The surface we are looking at belongs to a DUF4265 domain-containing protein. It is made of strands and their adjoining loops, with aromatic and aliphatic side chains lying among charged ones. A 64-residue minibinder covers it, mainly with two short strands and its third helix.

Here is the target: MTPPAHAWVALEQDEDGYPPFEAERLDVEVRHDGACTVLAVPVFTSGIAVDDIVSVVQVEDDDRWWVTGVLLASGRGTARIAPLGSTTTAQVVAELAAHGCVATATEHGLVTADLPADVDGAALAELLDTGSASGRWQFDLGVEPG

And here is the starting binder: MIIDGLEVNDDEEYIKEFIEKLKEKLKDVYPDVVKDIDPEKMDIEELIIILVYLYFLYKMLKKR

A model of the two together, with the target as the first chain:
């Protein structure tokens, strides 16, 4: 199997230098028409989900392909979760799996989750909001499913 | 340097200074998260791991 290609999303910094990251690299599959299908859940990028079809450009003197927009949304959502206190990344992954979501523990102690387009959005929102209110985690929905 | 798809400036002093800024921003809301973080005792990989986690919490706090 050929390794996936990469596309990059610029991360906008505010006046204080936040985020302290320049870009996020996404695993993609290059389509015959030159657009890309997203293969990975972003950590910080918002508005892009797994199976989205994105446009890319390569600017002069830069060998990176940069995402310029979403051509077709897959309907899948994204969540990013930071466990707090005694909650572990494994517990977060297991709880998301019980709601039909595939999640991955990242190296930096966050969990990224791919949310199916047909997930029970109310049940998922209750799970995530309850965990946040009880101090078990903080979370971000990069893309709402559906 | 790229960790889990994030391009991070691997200037160790820049990262340490940023972590100290994040600790200050988070200490009143998440004291137990930040109280034992000492960037001077960490290698570059540990620094980047902590930087990403702390920034995520700050981002969520800022949205409030």
């Amino acid at each position: 199997m050929t390794p996936p290609a990469h596309a990059w999303v610029a991360l906008e910094q505010d006046e204080d230098g936040y985020p302290p990251f320049e870009a996020e690299r996404l695993d993609v599959e290059v389509r015959h028409d030159g657009a890309c299908t997203v293969l990975a859940v972003p950590v910080f990028t918002s508005g892009i989900a797994v199976d989205d079809i994105v446009s890319v450009v390569q600017v002069e003197d830069d060998d990176r392909w940069w995402v310029t927009g979403v051509l077709l949304a897959s309907g899948r959502g994204t969540a990013r979760i930071a466990p707090l206190g005694s909650t572990t990344t494994a517990q977060v992954v297991a709880e998301l799996a019980a709601h039909g979501c595939v999640a991955t523990a990242t190296e930096h102690g966050l969990v990224t989750a791919d949310l199916p387009a047909d997930v029970d959005g109310a049940a998922l929102a209750e799970l995530l909001d309850t965990g946040s209110a009880s101090g078990r985690w903080q979370f971000d929905l990069g893309v709402e499913p559906g | 340097m790229i960790i889990d798809g994030l391009e991070v400036n691997d200037d160790e002093e820049y990262i340490k200074e940023f972590i100290e800024k994040l600790k200050e921003k988070l200490k009143d809301v998440y004291p137990d998260v930040v109280k034992d973080i000492d960037p001077e005792k960490m290698d570059i990989e540990e620094l980047i791991i902590i930087l990403v986690y702390l920034y995520f919490l700050y981002k969520m706090l800022k949205k409030r």

Every structure and binding outcome here is computed by a predictive model rather than measured. We compare each variant with the baseline, the best design so far, and all replacements are in the binder.

## Variant 1: position 8

We begin with valine 8 to isoleucine, and predicted affinity stays about the same. Either side chain, on the binder's second strand, rests against the target's Phe21. The extra carbon finds no new partner, and we keep valine.

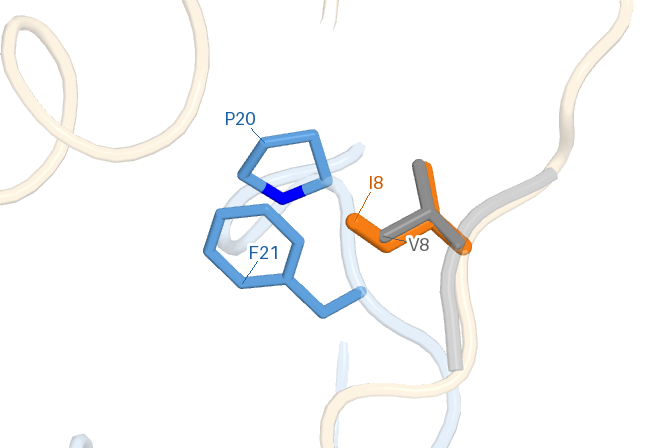
Valine 8 to isoleucine beside target Pro20 and Phe21, with the old side chain gray, the new one orange and target residues blue. Throughout, dashed lines are the polar contacts of just the one model drawn; the discussion ignores those that don't recur across predictions.

## Variant 2: position 49

Isoleucine 49 to valine leaves predicted binding essentially unchanged. The shorter side chain, on the third helix, gives up the target's Glu107 but still reaches His108, suggesting that the lost contact matters little. The baseline stays.

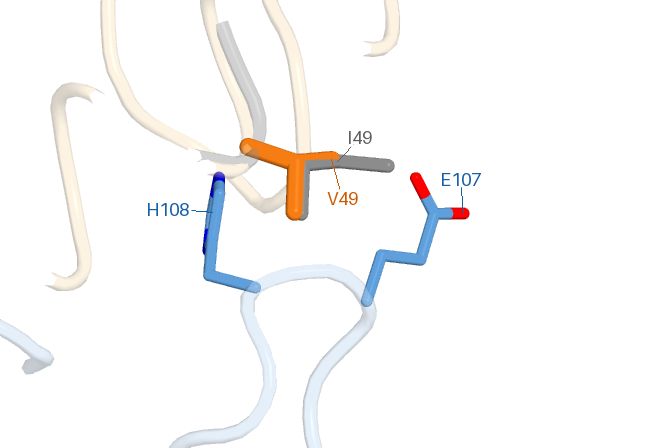
Isoleucine 49 to valine, with target Glu107 and His108.

## Variant 3: positions 3, 18 and 22

When isoleucine 3 to alanine, phenylalanine 18 to isoleucine and leucine 22 to methionine are modeled together, the complex is about as stable as before. In the binder's first helix, Ile18 loses the target's Gly17 and Tyr18 while Met22 settles against that tyrosine, perhaps compensating. Binder position 3 only grazes the target either way. We keep none of these.

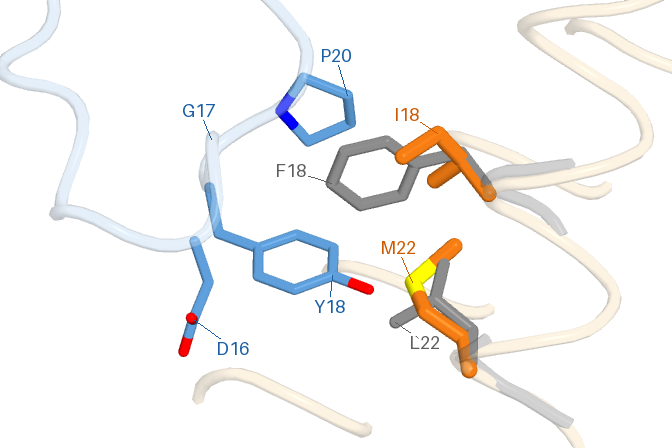
Phenylalanine 18 to isoleucine and leucine 22 to methionine, near target Gly17, Tyr18 and Pro20.

## Variant 4: positions 53, 56 and 57

Checked in silico, tyrosine 53 to tryptophan, phenylalanine 56 to valine and leucine 57 to isoleucine look like a large downgrade. All sit on the third helix. The binder's Phe56 spans the target's Phe44, Arg80, Ala82, Leu110, Phe139 and Asp140, whereas valine reaches only Ala82 and Leu110. Losing that broad ring is a plausible cause, though this variant cannot separate the replacements.

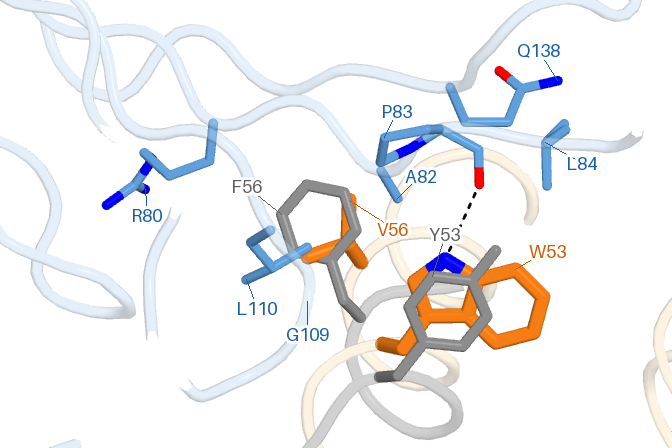
Phenylalanine 56 to valine and tyrosine 53 to tryptophan, near target Arg80, Ala82, Leu84 and Leu110.

## Variant 5: positions 9, 59 and 60

With asparagine 9 to leucine, lysine 59 to methionine and methionine 60 to valine, the binder is predicted to bind more avidly. The binder's Lys59 pairs with the target's Asp140 but also sits near its positive Arg80. Methionine trades that salt bridge for packing against target Phe44 and Asp140, and may relieve repulsion.

Binder Val60 keeps the target's Gln138 but loses Asp140, and binder Leu9 brushes target Glu22. We cannot divide the credit, and all three enter the baseline.

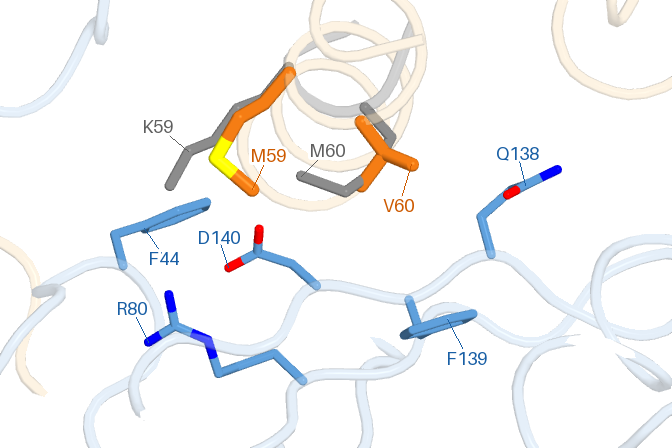
Lysine 59 to methionine and methionine 60 to valine, with target Phe44, Arg80, Gln138 and Asp140.

## Variant 6: positions 7, 30 and 57

For glutamate 7 to valine, tyrosine 30 to arginine and leucine 57 to tyrosine, predicted affinity falls sharply. Binder Val7 preserves the backbone hydrogen bonds to target Glu22 and Ala23 but cannot form the salt bridge to Arg64. Binder Arg30 loses the hydrogen bond to target Gln138 and only skims Leu84, while the new tyrosine keeps leucine's partners. Either lost polar link could contribute.

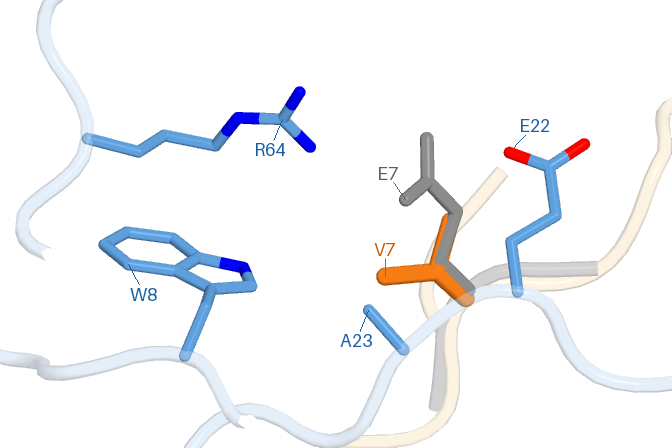
Glutamate 7 to valine, among target Trp8, Glu22, Ala23 and Arg64.

## Variant 7: position 53

Tyrosine 53 to tryptophan, now alone, weakens predicted binding. The larger ring adds contact with the target's Leu84 and Gly109 but loses the hydrogen bond to its Pro83 backbone. Meanwhile the binder's Tyr30 comes off target Leu84, so the added bulk may disturb neighboring packing.

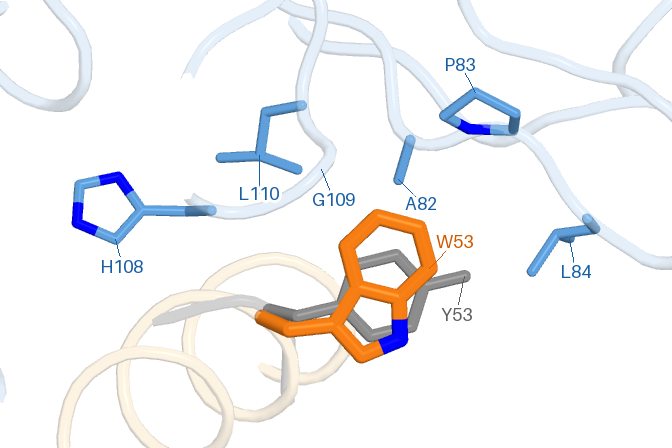
Tyrosine 53 to tryptophan, beside target Ala82, Pro83, Leu84, Gly109 and Leu110.

## Variant 8: position 57

When leucine 57 to alanine is modeled, the complex is destabilized. Leucine reaches from the third helix to the target's Leu84 and Gln138, whereas alanine makes no lasting contact. Binder Tyr30 and Phe56 also lose target Leu84 and Phe139, respectively. A methyl group seems too small to fill this space.

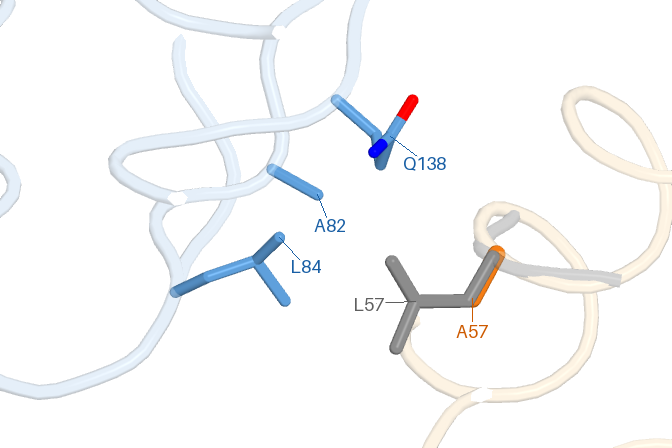
Leucine 57 to alanine, with target Ala82, Leu84 and Gln138.

## Variant 9: position 51

We check leucine 51 to tyrosine in silico, and it looks like a downgrade. This third-helix residue still lies against the target's Pro20 and Phe21, and even adds a hydrogen bond to that proline's backbone. However, binder Glu7 loses its backbone bond to target Glu22, so accommodating the ring may strain the strand pairing.

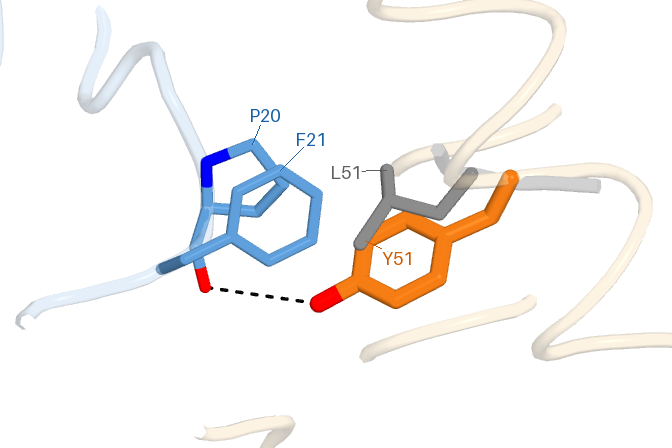
Leucine 51 to tyrosine, beside target Pro20 and Phe21.

## Variant 10: position 53

With tyrosine 53 to phenylalanine, the binder is expected to bind much as before. Removing the hydroxyl removes the hydrogen bond to the target's Pro83, but the ring keeps Ala82 and Leu110 and adds Gly109. That bond appears dispensable, which points to size or shape as tryptophan's problem. Tyrosine stays.

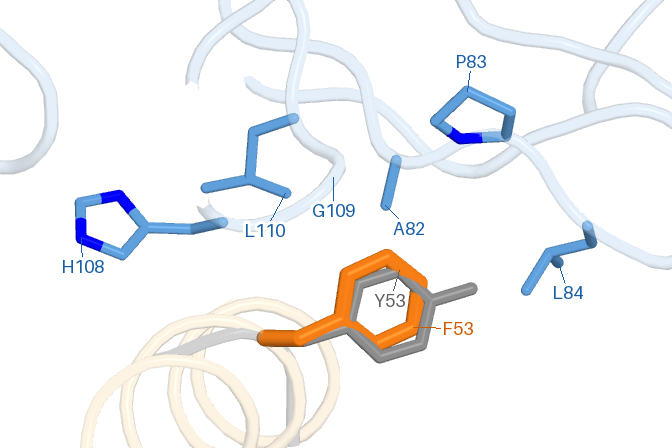
Tyrosine 53 to phenylalanine, near target Ala82, Pro83, Gly109 and Leu110.

## Variant 11: position 52

For valine 52 to isoleucine, predicted affinity holds about level. Both branched side chains sit against the target's Phe21, Phe44 and His108. This aromatic patch seems to accept an extra carbon without rewarding it, and we retain valine.

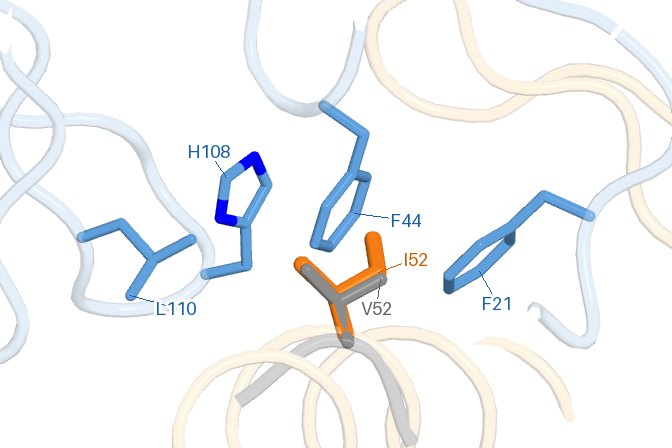
Valine 52 to isoleucine, among target Phe21, Phe44, His108 and Leu110.

## Variant 12: positions 4, 6 and 57

Aspartate 4 to isoleucine, leucine 6 to asparagine and leucine 57 to alanine greatly weaken predicted binding. None of the new residues holds a stable contact. Gone are the aspartate's hydrogen bonds to target Glu107 and His108, and binder Leu6's packing against target Phe21, Glu24 and Phe44. Backbone bonds to the target's Arg25 and Glu22 also break, suggesting that the binder's strand region pulls away. The alanine is unfavorable alone, and the other replacements probably compound that.

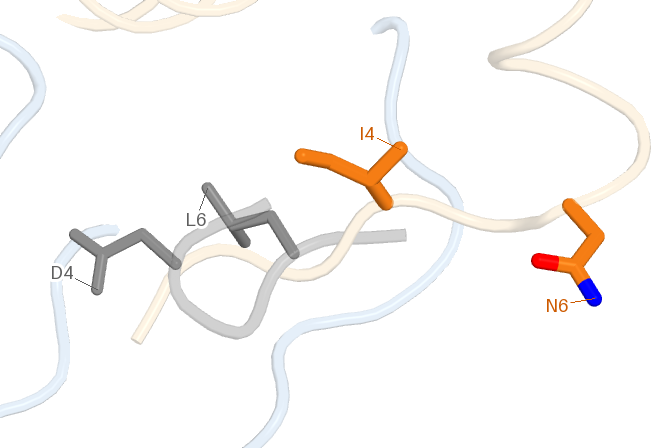
Aspartate 4 to isoleucine and leucine 6 to asparagine, with the old binder laid onto the new pose and no target residue close enough to draw.

## Variant 13: position 6

When leucine 6 to isoleucine is modeled, the complex is stabilized. Isoleucine keeps the target's Phe21, Glu24 and Phe44 and adds Val43 and His108. Nearby, binder Ile3 gains packing against target Glu107 and a backbone hydrogen bond with His108. Branching close to the backbone generally suits strands, and here it may seat the region more snugly. Ile6 joins the baseline.

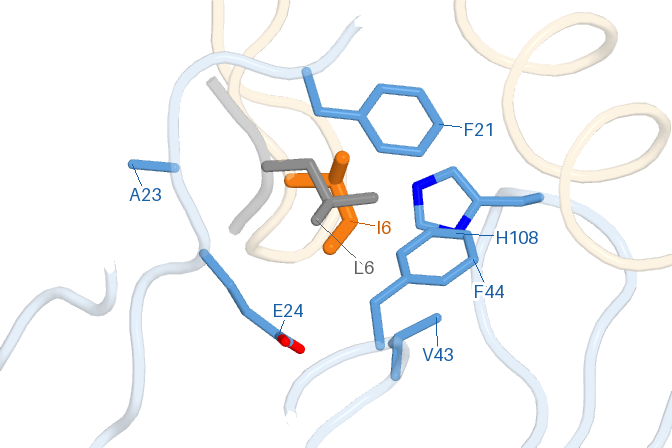
Leucine 6 to isoleucine, among target Phe21, Glu24, Val43, Phe44 and His108.

## Variant 14: positions 7, 55 and 63

Checked in silico, glutamate 7 to glutamine, tyrosine 55 to lysine and lysine 63 to arginine look like a step down. Glutamine swaps the salt bridge with target Arg64 for a hydrogen bond. Binder Lys55 gains a salt bridge to target Asp14 but abandons Tyr18, Pro19 and Pro20, which the ring covers in the baseline. Binder Arg63 still pairs with target Asp140 but approaches the positive Arg80. Any of these could carry the cost.

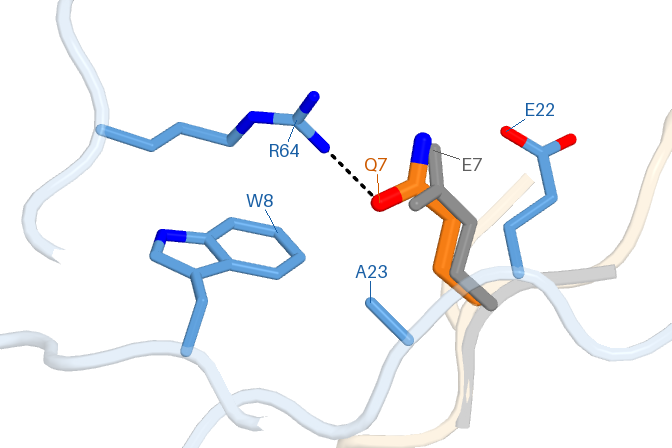
Glutamate 7 to glutamine, with target Trp8, Glu22, Ala23 and Arg64.

## Variant 15: positions 3, 6 and 60

With isoleucine 3 to methionine, isoleucine 6 to glutamate and valine 60 to isoleucine, the binder is predicted to bind far less avidly. Binder Glu6 has no settled contact, and Met3 lets go of target Glu107 and His108, although binder Ile60 adds target Phe139. The glutamate is a likely contributor, since burying a charge against a largely nonpolar patch is costly.

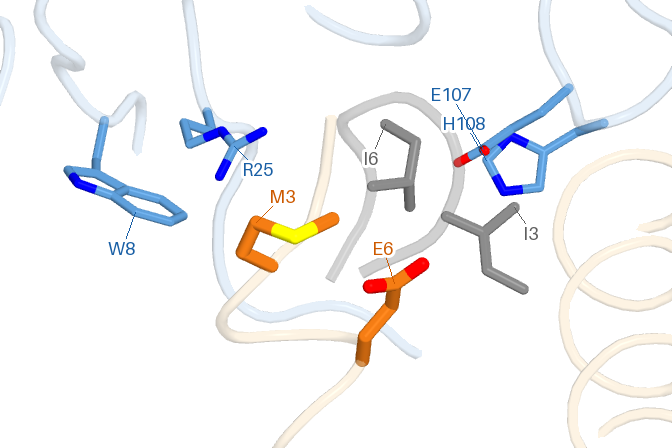
Isoleucine 6 to glutamate and isoleucine 3 to methionine, with the old binder laid onto the new pose near target Trp8, Arg25, Glu107 and His108.

## Variant 16: position 6

For isoleucine 6 to histidine, predicted affinity drops steeply. Histidine keeps none of isoleucine's partners, and binder Ile3 shifts from the target's Glu107 and His108 to its Phe21. This time position 6 is isolated. Taken with the asparagine and glutamate variants, it suggests that this site needs an aliphatic side chain.

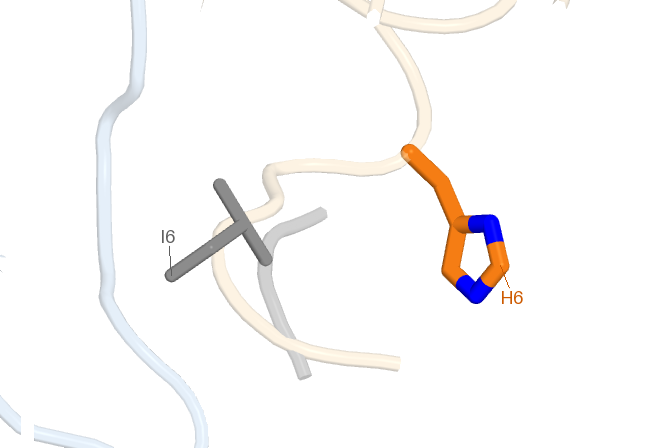
Isoleucine 6 to histidine, with the old binder laid onto the new pose and no target residue near enough to show.

## Variant 17: positions 9, 52 and 53

Leucine 9 to proline, valine 52 to isoleucine and tyrosine 53 to phenylalanine weaken predicted binding. Proline still touches the target's Glu22, but target His108 loses its hydrogen bond with binder Ile3 and its packing with binder Ile6. The helix replacements are each neutral on an earlier baseline, so we might suspect proline's rigidity beside the second strand, though a combined effect remains possible.

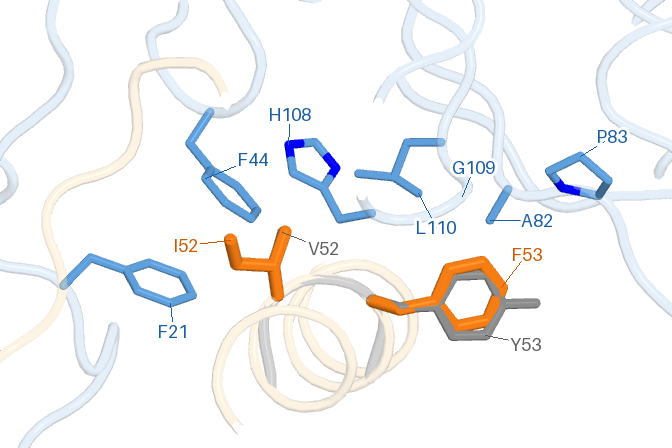
Tyrosine 53 to phenylalanine and valine 52 to isoleucine, near target Phe21, Phe44, Ala82, His108 and Leu110.

## Variant 18: position 22

When leucine 22 to glutamine is modeled, the complex is destabilized. Both residues merely graze the target's Tyr18, so the contacts do not explain this. A polar side chain might unsettle the packing of the binder's own first helix.

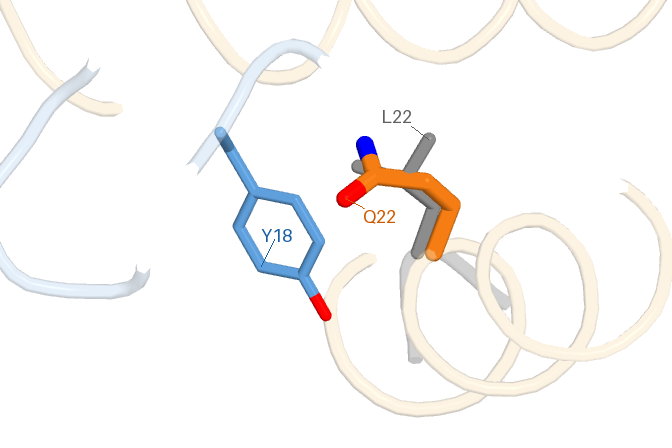
Leucine 22 to glutamine, beside target Tyr18.

## The design and its target

Our best design carries asparagine 9 to leucine, lysine 59 to methionine, methionine 60 to valine and leucine 6 to isoleucine. It is predicted to bind far better than the start, and its interface is modeled with confidence.

Here is its sequence: MIIDGIEVLDDEEYIKEFIEKLKEKLKDVYPDVVKDIDPEKMDIEELIIILVYLYFLYMVLKKR

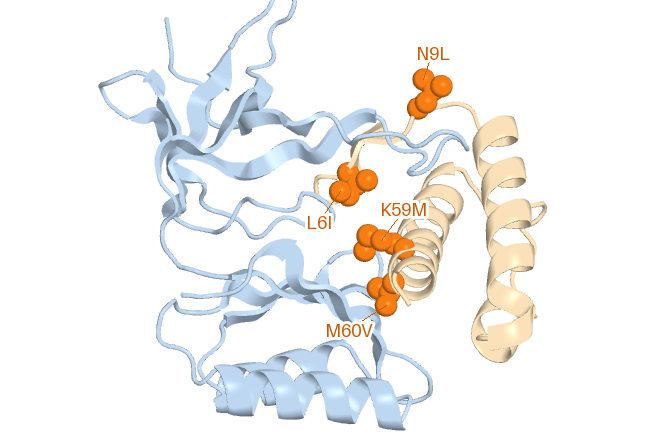
The whole final complex, with the target pale blue, the binder pale orange and side chains that differ from the start as orange spheres.

So what does this target want? Along the binder's strands, the predictions favor backbone pairing with target Glu22, Ala23 and Arg25, and an aliphatic residue at binder position 6, with isoleucine ahead of leucine. The favored designs also retain binder Asp4, Glu7 and Tyr30, which make polar links to target Glu107, Arg64 and Gln138, respectively, although none is tested alone.

On the binder's third helix, the predictions favor leucine at 51 and 57, valine or isoleucine at 52, and tyrosine or phenylalanine at 53. Combined replacements suggest keeping aromatic rings at 55 and 56, and placing an uncharged residue such as methionine at 59, near the target's Phe44 and Arg80.

They disfavor polar or charged residues at binder position 6, glutamine at 22, tyrosine at 51, tryptophan at 53 and alanine at 57. Above all, they favor nonpolar side chains that fit their sites while leaving the strand pairing intact.